# Substitutions in a minibinder against an Mth938-like domain

The surface covered by the binder comprised the target's N-terminal loop, nearby strands and one face of a helix. The target was an Mth938-like domain-containing protein from Pseudomonadota, and the binder was a 75-residue miniprotein. All structures and outcomes described here were predicted by a model and remain unverified by experiment.

Target sequence: MKFSLEQVGGLTIRAYDTGQVTVVIPPWHPLRGVVNIEQDDEGNAEFNDSFIISREHLTADWVPQTYDELQPEHLTTLLAYEPELILLGTGAQLRFPNGETMARIQEAGVGLEVMDTAAACRTFNILVAEGRNVVAALMMI

Starting binder sequence: SRAALQRAVIAEVTRIAQATYRDPRNAGKSFLVDVRLEQGTEIYRFNLRRRGEIIILDMEDIRHGERERIIVPVN

This is the structural model for those sequences.
Amino acid sequence: MKFSLEQVGGLTIRAYDTGQVTVVIPPWHPLRGVVNIEQDDEGNAEFNDSFIISREHLTADWVPQTYDELQPEHLTTLLAYEPELILLGTGAQLRFPNGETMARIQEAGVGLEVMDTAAACRTFNILVAEGRNVVAALMMI
Amino acid sequence: SRAALQRAVIAEVTRIAQATYRDPRNAGKSFLVDVRLEQGTEIYRFNLRRRGEIIILDMEDIRHGERERIIVPVN
């Protein structure tokens, strides 16, 4: 019986801990070796602040560091990535945005899934493996 | 059989998990490991966590939506 560890066609999450998430940048990915993204020889990039990830994008340029700082405009700026689904990781605990915020995203025709960040990390990898156009905005655990 | 396949996958991921957590820098981290079978469409997703001298492997069989928790020693 043969099987292999799967590395799908984009950025994935390798590991998470309190205050830390590790992303894997595959060898053939456009972001591998890019000098303004700190990464080790194996393509691991570590984040200690809130960040945005998709199959193709990776940035810490996202304002809210905790759920209490989250405003509707922080989510609507994610629409610029043109995702089919926004995945919001709210940190250590699940916290829901208010109904107005949820409605603004839905009116744009974009799905919004809200979960704690550990669950969001696991879900992101699944959705990327399925080829879904997902943008995850992740607050630290 | 599917059961035999799952046992082989669990055995390989257990080996990876034990190797990973022998490094003390990894003790507090959760790791995500995906396994794809070369035959068929089965994908297994593992969340690895260490708690003291044990490792918890939470496995999901994506195709069938089934979940299982496996507990192994760090050694």
């Amino acid at each position: 019986m043969k099987f292999s560890l799967e590395q799908v066609g984009g950025l994935t999450i390798r590991a998470y801990d309190t205050g830390q998430v590790t992303v894997v940048i595959p060898p053939w990915h456009p972001l591998r070796g890019v000098v303004n993204i700190e990464q080790d020889d194996e393509g691991n990039a570590e984040f200690n602040d809130s960040f945005i990830i998709s199959r193709e994008h990776l940035t810490a340029d996202w304002v809210p560091q905790t759920y209490d700082e989250l405003q509707p405009e922080h989510l609507t700026t994610l629409l610029a990535y043109e995702p089919e689904l926004i995945l919001l990781g709210t940190g250590a605990q699940l916290r829901f945005p208010n109904g107005e915020t949820m409605a603004r995203i839905q009116e744009a025709g974009v799905g919004l899934e809200v979960m704690d960040t550990a669950a969001a990390c696991r879900t992101f990898n699944i959705l990327v493996a399925e080829g879904r156009n997902v943008v995850a905005a992740l607050m630290m655990i | 059989s599917r059961a035999a396949l799952q046992r082989a996958v669990i055995a390989e991921v257990t080996r990876i998990a034990q190797a990973t957590y022998r490094d003390p820098r990894n003790a507090g981290k959760s790791f995500l490991v995906d396994v794809r079978l070369e035959q068929g469409t089965e994908i297994y997703r593992f969340n690895l966590r260490r708690r003291g001298e044990i490792i918890i492997l939470d496995m999901e069989d994506i195709r069938h939506g089934e979940r299982e928790r496996i507990i192994v020693p760090v050694n």

Each trial was compared with the parent, the best design up to that point. Residues belong to the binder unless marked as the target's. The starting design could not be placed reliably on the target, so its contacts were unknown.

## 1. Phe31 to Ala and Leu32 to Phe

Two neighbours in the first strand were changed, Phe31 to Ala and Leu32 to Phe. When both were applied, predicted binding went down. The variant had no reliable placement, and the effects of removing one ring and adding another could not be separated.

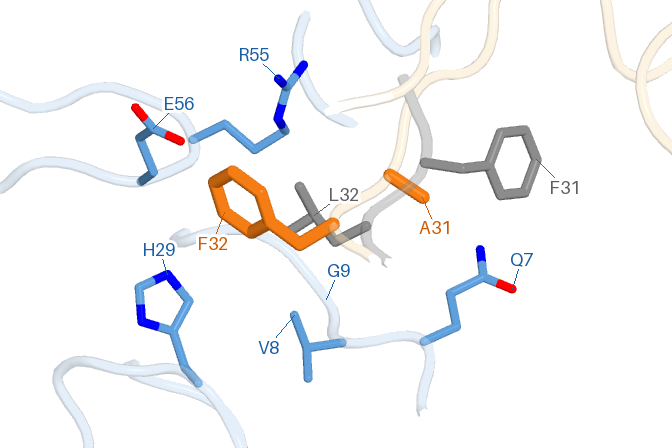
Phe31 to Ala and Leu32 to Phe near target Gln7, Val8 and Gly9, with old side chains gray, new ones orange and target residues blue. These views use one predicted model apiece and draw its polar contacts as dashes; the text follows the consensus of the predictions, so the two can differ.

## 2. Arg36 to Glu

Arg36 to Glu reversed a charge in the first strand. Checked in silico, it looked like a downgrade. No dependable contacts were available to explain why.

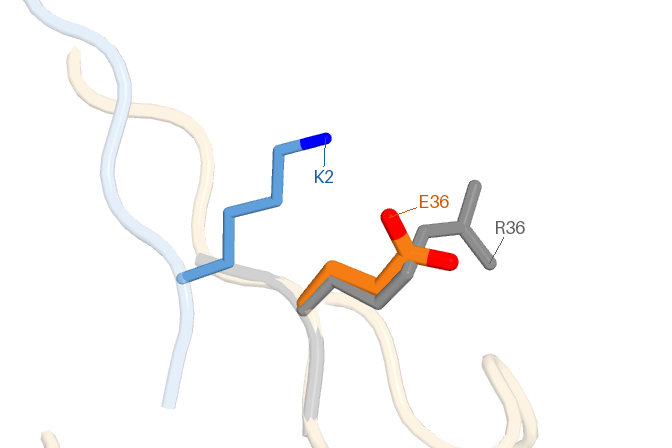
Arg36 to Glu, with target Lys2.

## 3. Phe31 to Asn

Phe31 to Asn exchanged an aromatic ring for a small amide. With it applied, binding was predicted to be reduced. The binding geometry remained uncertain, but the loss suggested that the ring was useful.

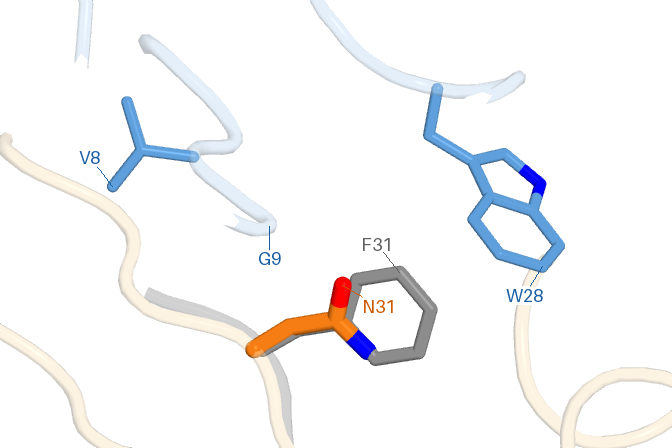
Phe31 to Asn, with target Val8, Gly9 and Trp28.

## 4. Glu60 to Leu

Glu60 to Leu made an acidic position in the third strand hydrophobic. When it was applied, predicted binding stayed about flat. Leu60 formed no persistent contact with the target.

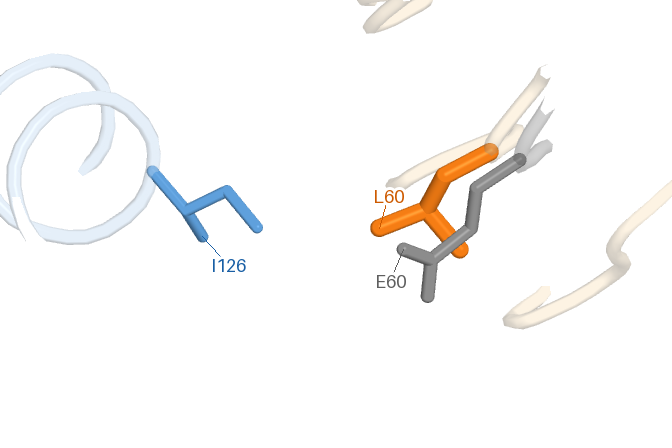
Glu60 to Leu, with target Ile126.

## 5. Ser30 to Met

Ser30 to Met put a longer, flexible, nonpolar side chain in the first strand. In silico, it made little difference. The binder still lacked a well-defined position.

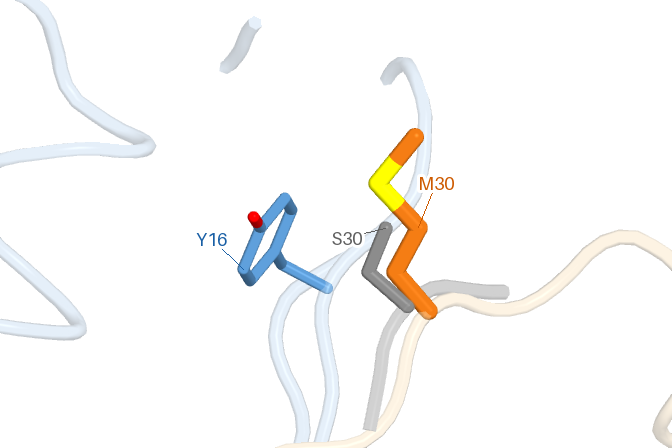
Ser30 to Met, with target Tyr16.

## 6. Leu32 to Val

Leu32 to Val shortened a hydrophobic side chain. With it in place, modelled binding was reduced. Valine generally suits strands, and no trustworthy contacts accounted for the loss.

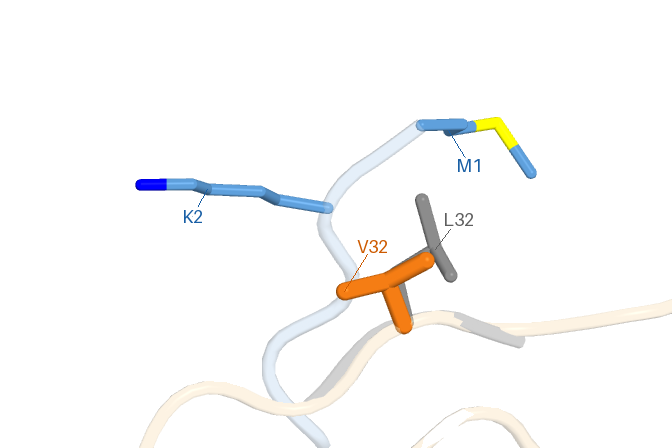
Leu32 to Val, with target Met1 and Lys2.

## 7. Ile16 to Val and Lys29 to Arg

Ile16 to Val in the helix was paired with Lys29 to Arg in a loop. When these conservative substitutions were applied, predicted binding fell. The complex was too uncertain to implicate either.

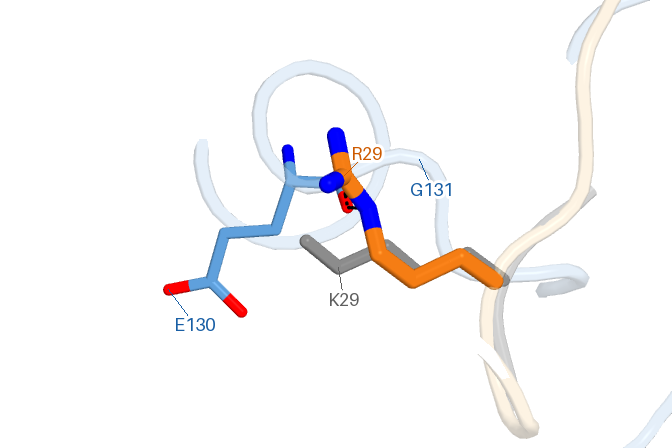
Lys29 to Arg, with target Glu130 and Gly131.

## 8. Phe31 to Trp and Glu38 to Tyr

Phe31 to Trp enlarged the strand's ring, while Glu38 to Tyr removed a loop charge. Checked computationally, the pair looked like a step down. Neither was tested alone, and their contacts could not be assigned.

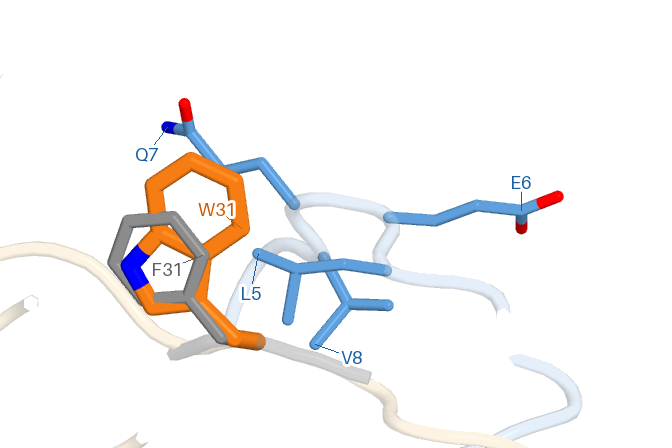
Phe31 to Trp, with target Leu5, Glu6, Gln7 and Val8.

## 9. Glu60 to Val

Glu60 to Val introduced a β-branched residue into the third strand. With it applied, predicted binding was maintained, and the starting design remained the parent. Placement was still unsettled, and as with leucine, hydrophobicity here appeared to add little.

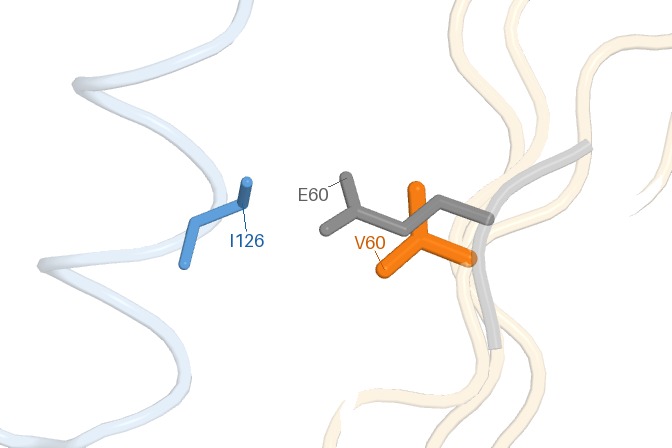
Glu60 to Val, with target Ile126.

## 10. Ser30 to Phe

Ser30 to Phe replaced a small hydroxyl side chain with an aromatic one. When it was applied, predicted binding went up, and this variant became the parent.

The binder now adopted a credible position, with Phe30 lying against target Tyr16 and the two backbones hydrogen bonded. Serine and methionine offer the same backbone groups, so packing between the rings probably helped hold the strands together.

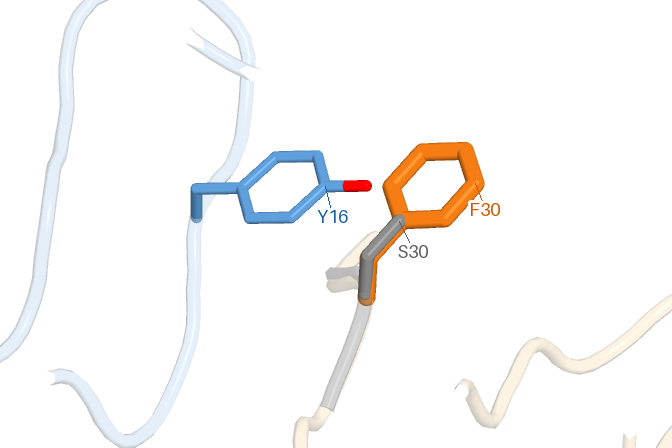
Ser30 to Phe, with target Tyr16.

## 11. Leu32 to Arg

Leu32 to Arg put a charge on a residue that had rested against target Arg122 and shared a backbone hydrogen bond with target Arg14. Checked in silico, it looked about equal to the parent.

Arg32 instead engaged target Glu6 through packing, a backbone hydrogen bond and a salt bridge. Phe31, Val33 and Asn47 gained contacts with target Glu6, Phe3 and Trp28, respectively. One set of interactions had apparently been traded for a comparable one.

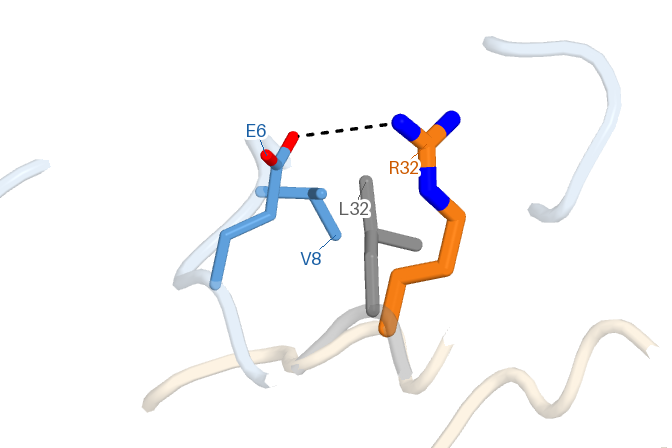
Leu32 to Arg, with target Glu6 and Val8.

## 12. Leu32 to Lys

Leu32 to Lys placed another cation at the position contacting target Arg14 and Arg122. With it applied, modelled binding was essentially unchanged. Lys32 made the same kinds of contact with target Glu6 as arginine had, and also touched target Val8 and Trp28. A new salt bridge again brought no evident net benefit.

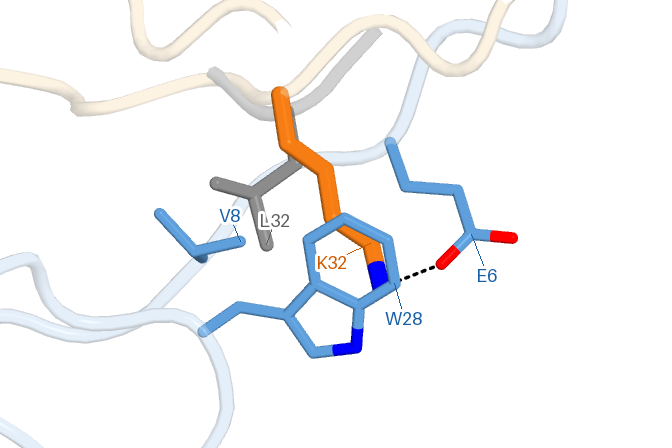
Leu32 to Lys, with target Glu6, Val8 and Trp28.

## 13. Phe31 to Gln

Phe31 to Gln removed the ring that lay on target Ala15. When it was applied, predicted binding dropped sharply. The binder could no longer be positioned reliably. Together with the asparagine result, this suggested that a polar amide was a poor cover for the alanine's methyl group.

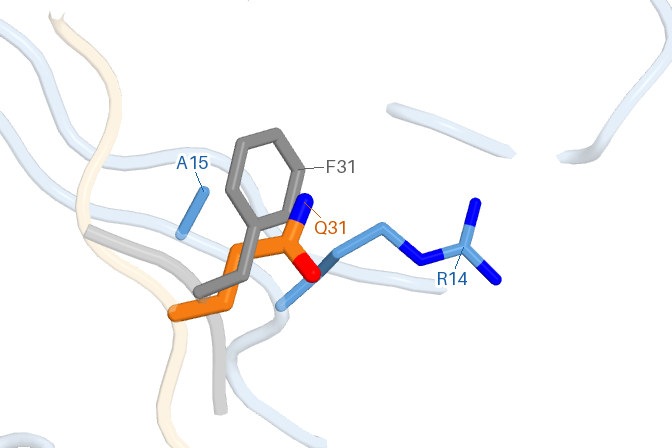
Phe31 to Gln, with target Arg14 and Ala15.

## 14. Asp34 to Arg and Leu37 to Asp

Asp34 to Arg altered a strand residue that only grazed target Ser4, Leu5, Glu6 and Asn125, while Leu37 to Asp altered a loop residue resting on target Phe3. In silico, the pair looked neutral.

Arg34 formed a backbone hydrogen bond with target Ser4 and a salt bridge with target Glu6, and Leu32 gained contacts with target Glu6 and Trp28. Asp37 made no lasting contact, so gains and losses may have cancelled.

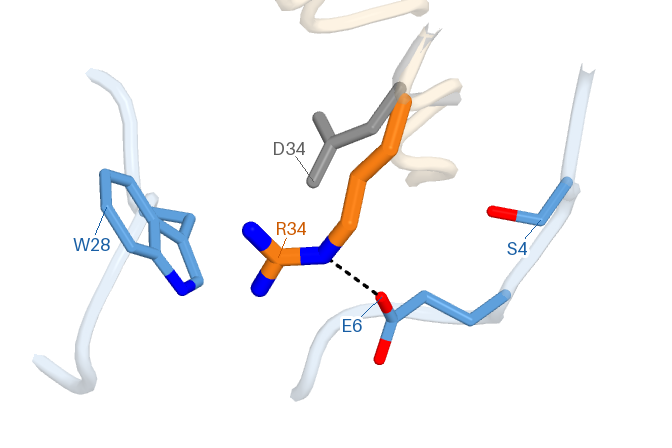
Asp34 to Arg, with target Ser4, Glu6 and Trp28.

## 15. Val35 to Leu and Leu37 to Pro

Val35 to Leu in the first strand and Leu37 to Pro changed two residues that touched target Phe3. With both applied, predicted binding was maintained.

The binder shifted, bringing Leu35 against target Leu5 while Pro37 stayed on target Phe3. In the binder's helix, Leu5 and Ala8 reached target Phe3, but Ile16 lost target Leu5. Hydrophobic packing seemed merely to have been redistributed.

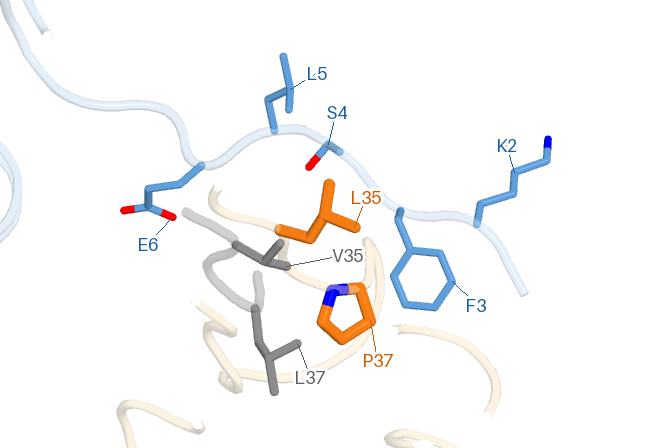
Val35 to Leu and Leu37 to Pro, with target Phe3, Ser4 and Leu5.

## 16. Phe31 to Tyr

Phe31 to Tyr added a hydroxyl to the ring over target Ala15. When it was applied, predicted binding rose, and Tyr31 joined Phe30 in the parent.

The binder moved, and Tyr31 covered both target Arg14 and Ala15. Tyrosine probably preserved the flat packing face that the amides lacked, while its polar tip suited the neighbouring arginine.

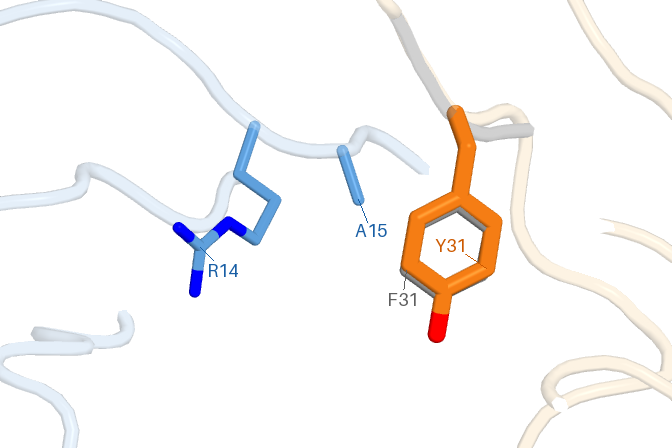
Phe31 to Tyr, with target Arg14 and Ala15.

## 17. Ile16 to Tyr and Leu37 to Glu

Ile16 to Tyr enlarged a helix residue touching target Leu5, and Leu37 to Glu put a charge on the loop residue against target Phe3. Checked in silico, the pair looked like a large upgrade, and both were carried forward.

Binder Tyr16 kept the contact with target Leu5, whereas Glu37 only brushed target Met1, Lys2 and Phe3. Binder Leu5 and Ala8 now met target Phe3, and Glu12 met target Leu5. The target's N-terminal loop may have settled more fully along the helix, although neither substitution could be credited alone.

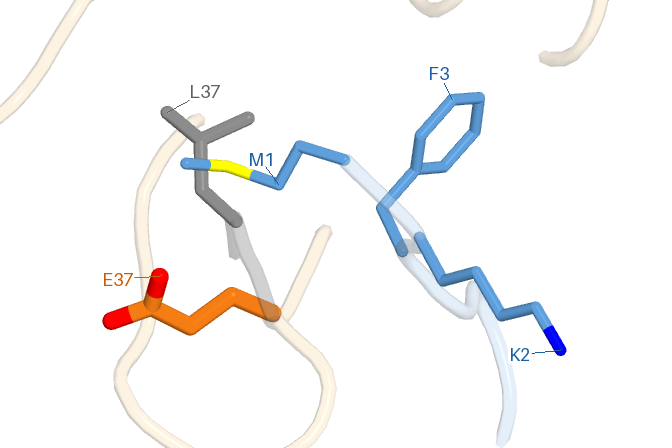
Leu37 to Glu, with target Met1, Lys2 and Phe3.

## 18. Ala8 to Ile

Ala8 to Ile added bulk where the helix met target Phe3. With it applied, predicted binding was greatly reduced, and the parent was retained.

Ile8 had no stable target contact, and Glu12 lost target Leu5, although Glu37 gained target Met1. Alanine had probably left room for the target's phenyl ring, which the branched side chain denied.

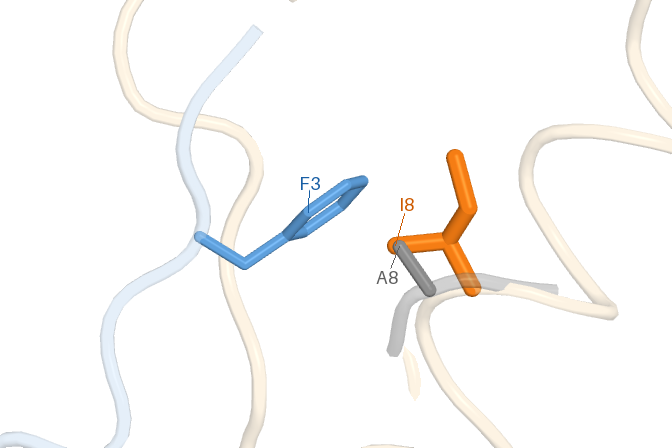
Ala8 to Ile, with target Phe3.

## Final design and interface preferences

The best design came from trial 17 and carried Ile16 to Tyr, Ser30 to Phe, Phe31 to Tyr and Leu37 to Glu. It ranked far above the start, with a confidently predicted interface.

Final binder sequence: SRAALQRAVIAEVTRYAQATYRDPRNAGKFYLVDVREEQGTEIYRFNLRRRGEIIILDMEDIRHGERERIIVPVN

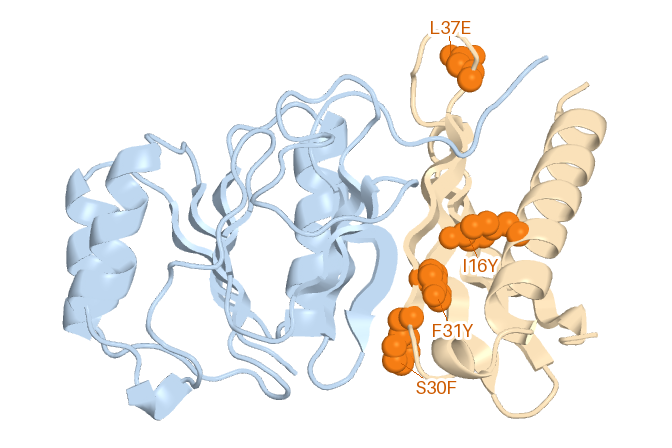
The final complex, with the target pale blue, the binder pale orange and side chains that differ from the start as orange spheres.

The predictions favored a binder that paired its backbone with the target's: Phe30 and Leu32 with target Tyr16 and Arg14, and Arg36 and Glu38 with target Ser4 and Lys2. Along that strand, they preferred an aromatic ring at position 30 and tyrosine at 31. Leucine at 32 fitted among target Ile13, Tyr16, Cys121 and Arg122, although long cations were tolerated in an earlier parent.

They also favored nonpolar packing around target Phe3 and Leu5, supplied by helix positions 5, 8, 9, 12 and 16 together with Val33 and Val35. Position 8 did better as a small alanine, and Tyr16 and Glu37 were supported only as a pair. Hydrophobic residues at 60 offered no evident gain. The single substitutions to avoid, on these predictions, were an amide at 31, valine at 32, glutamate at 36 and a bulky isoleucine at 8.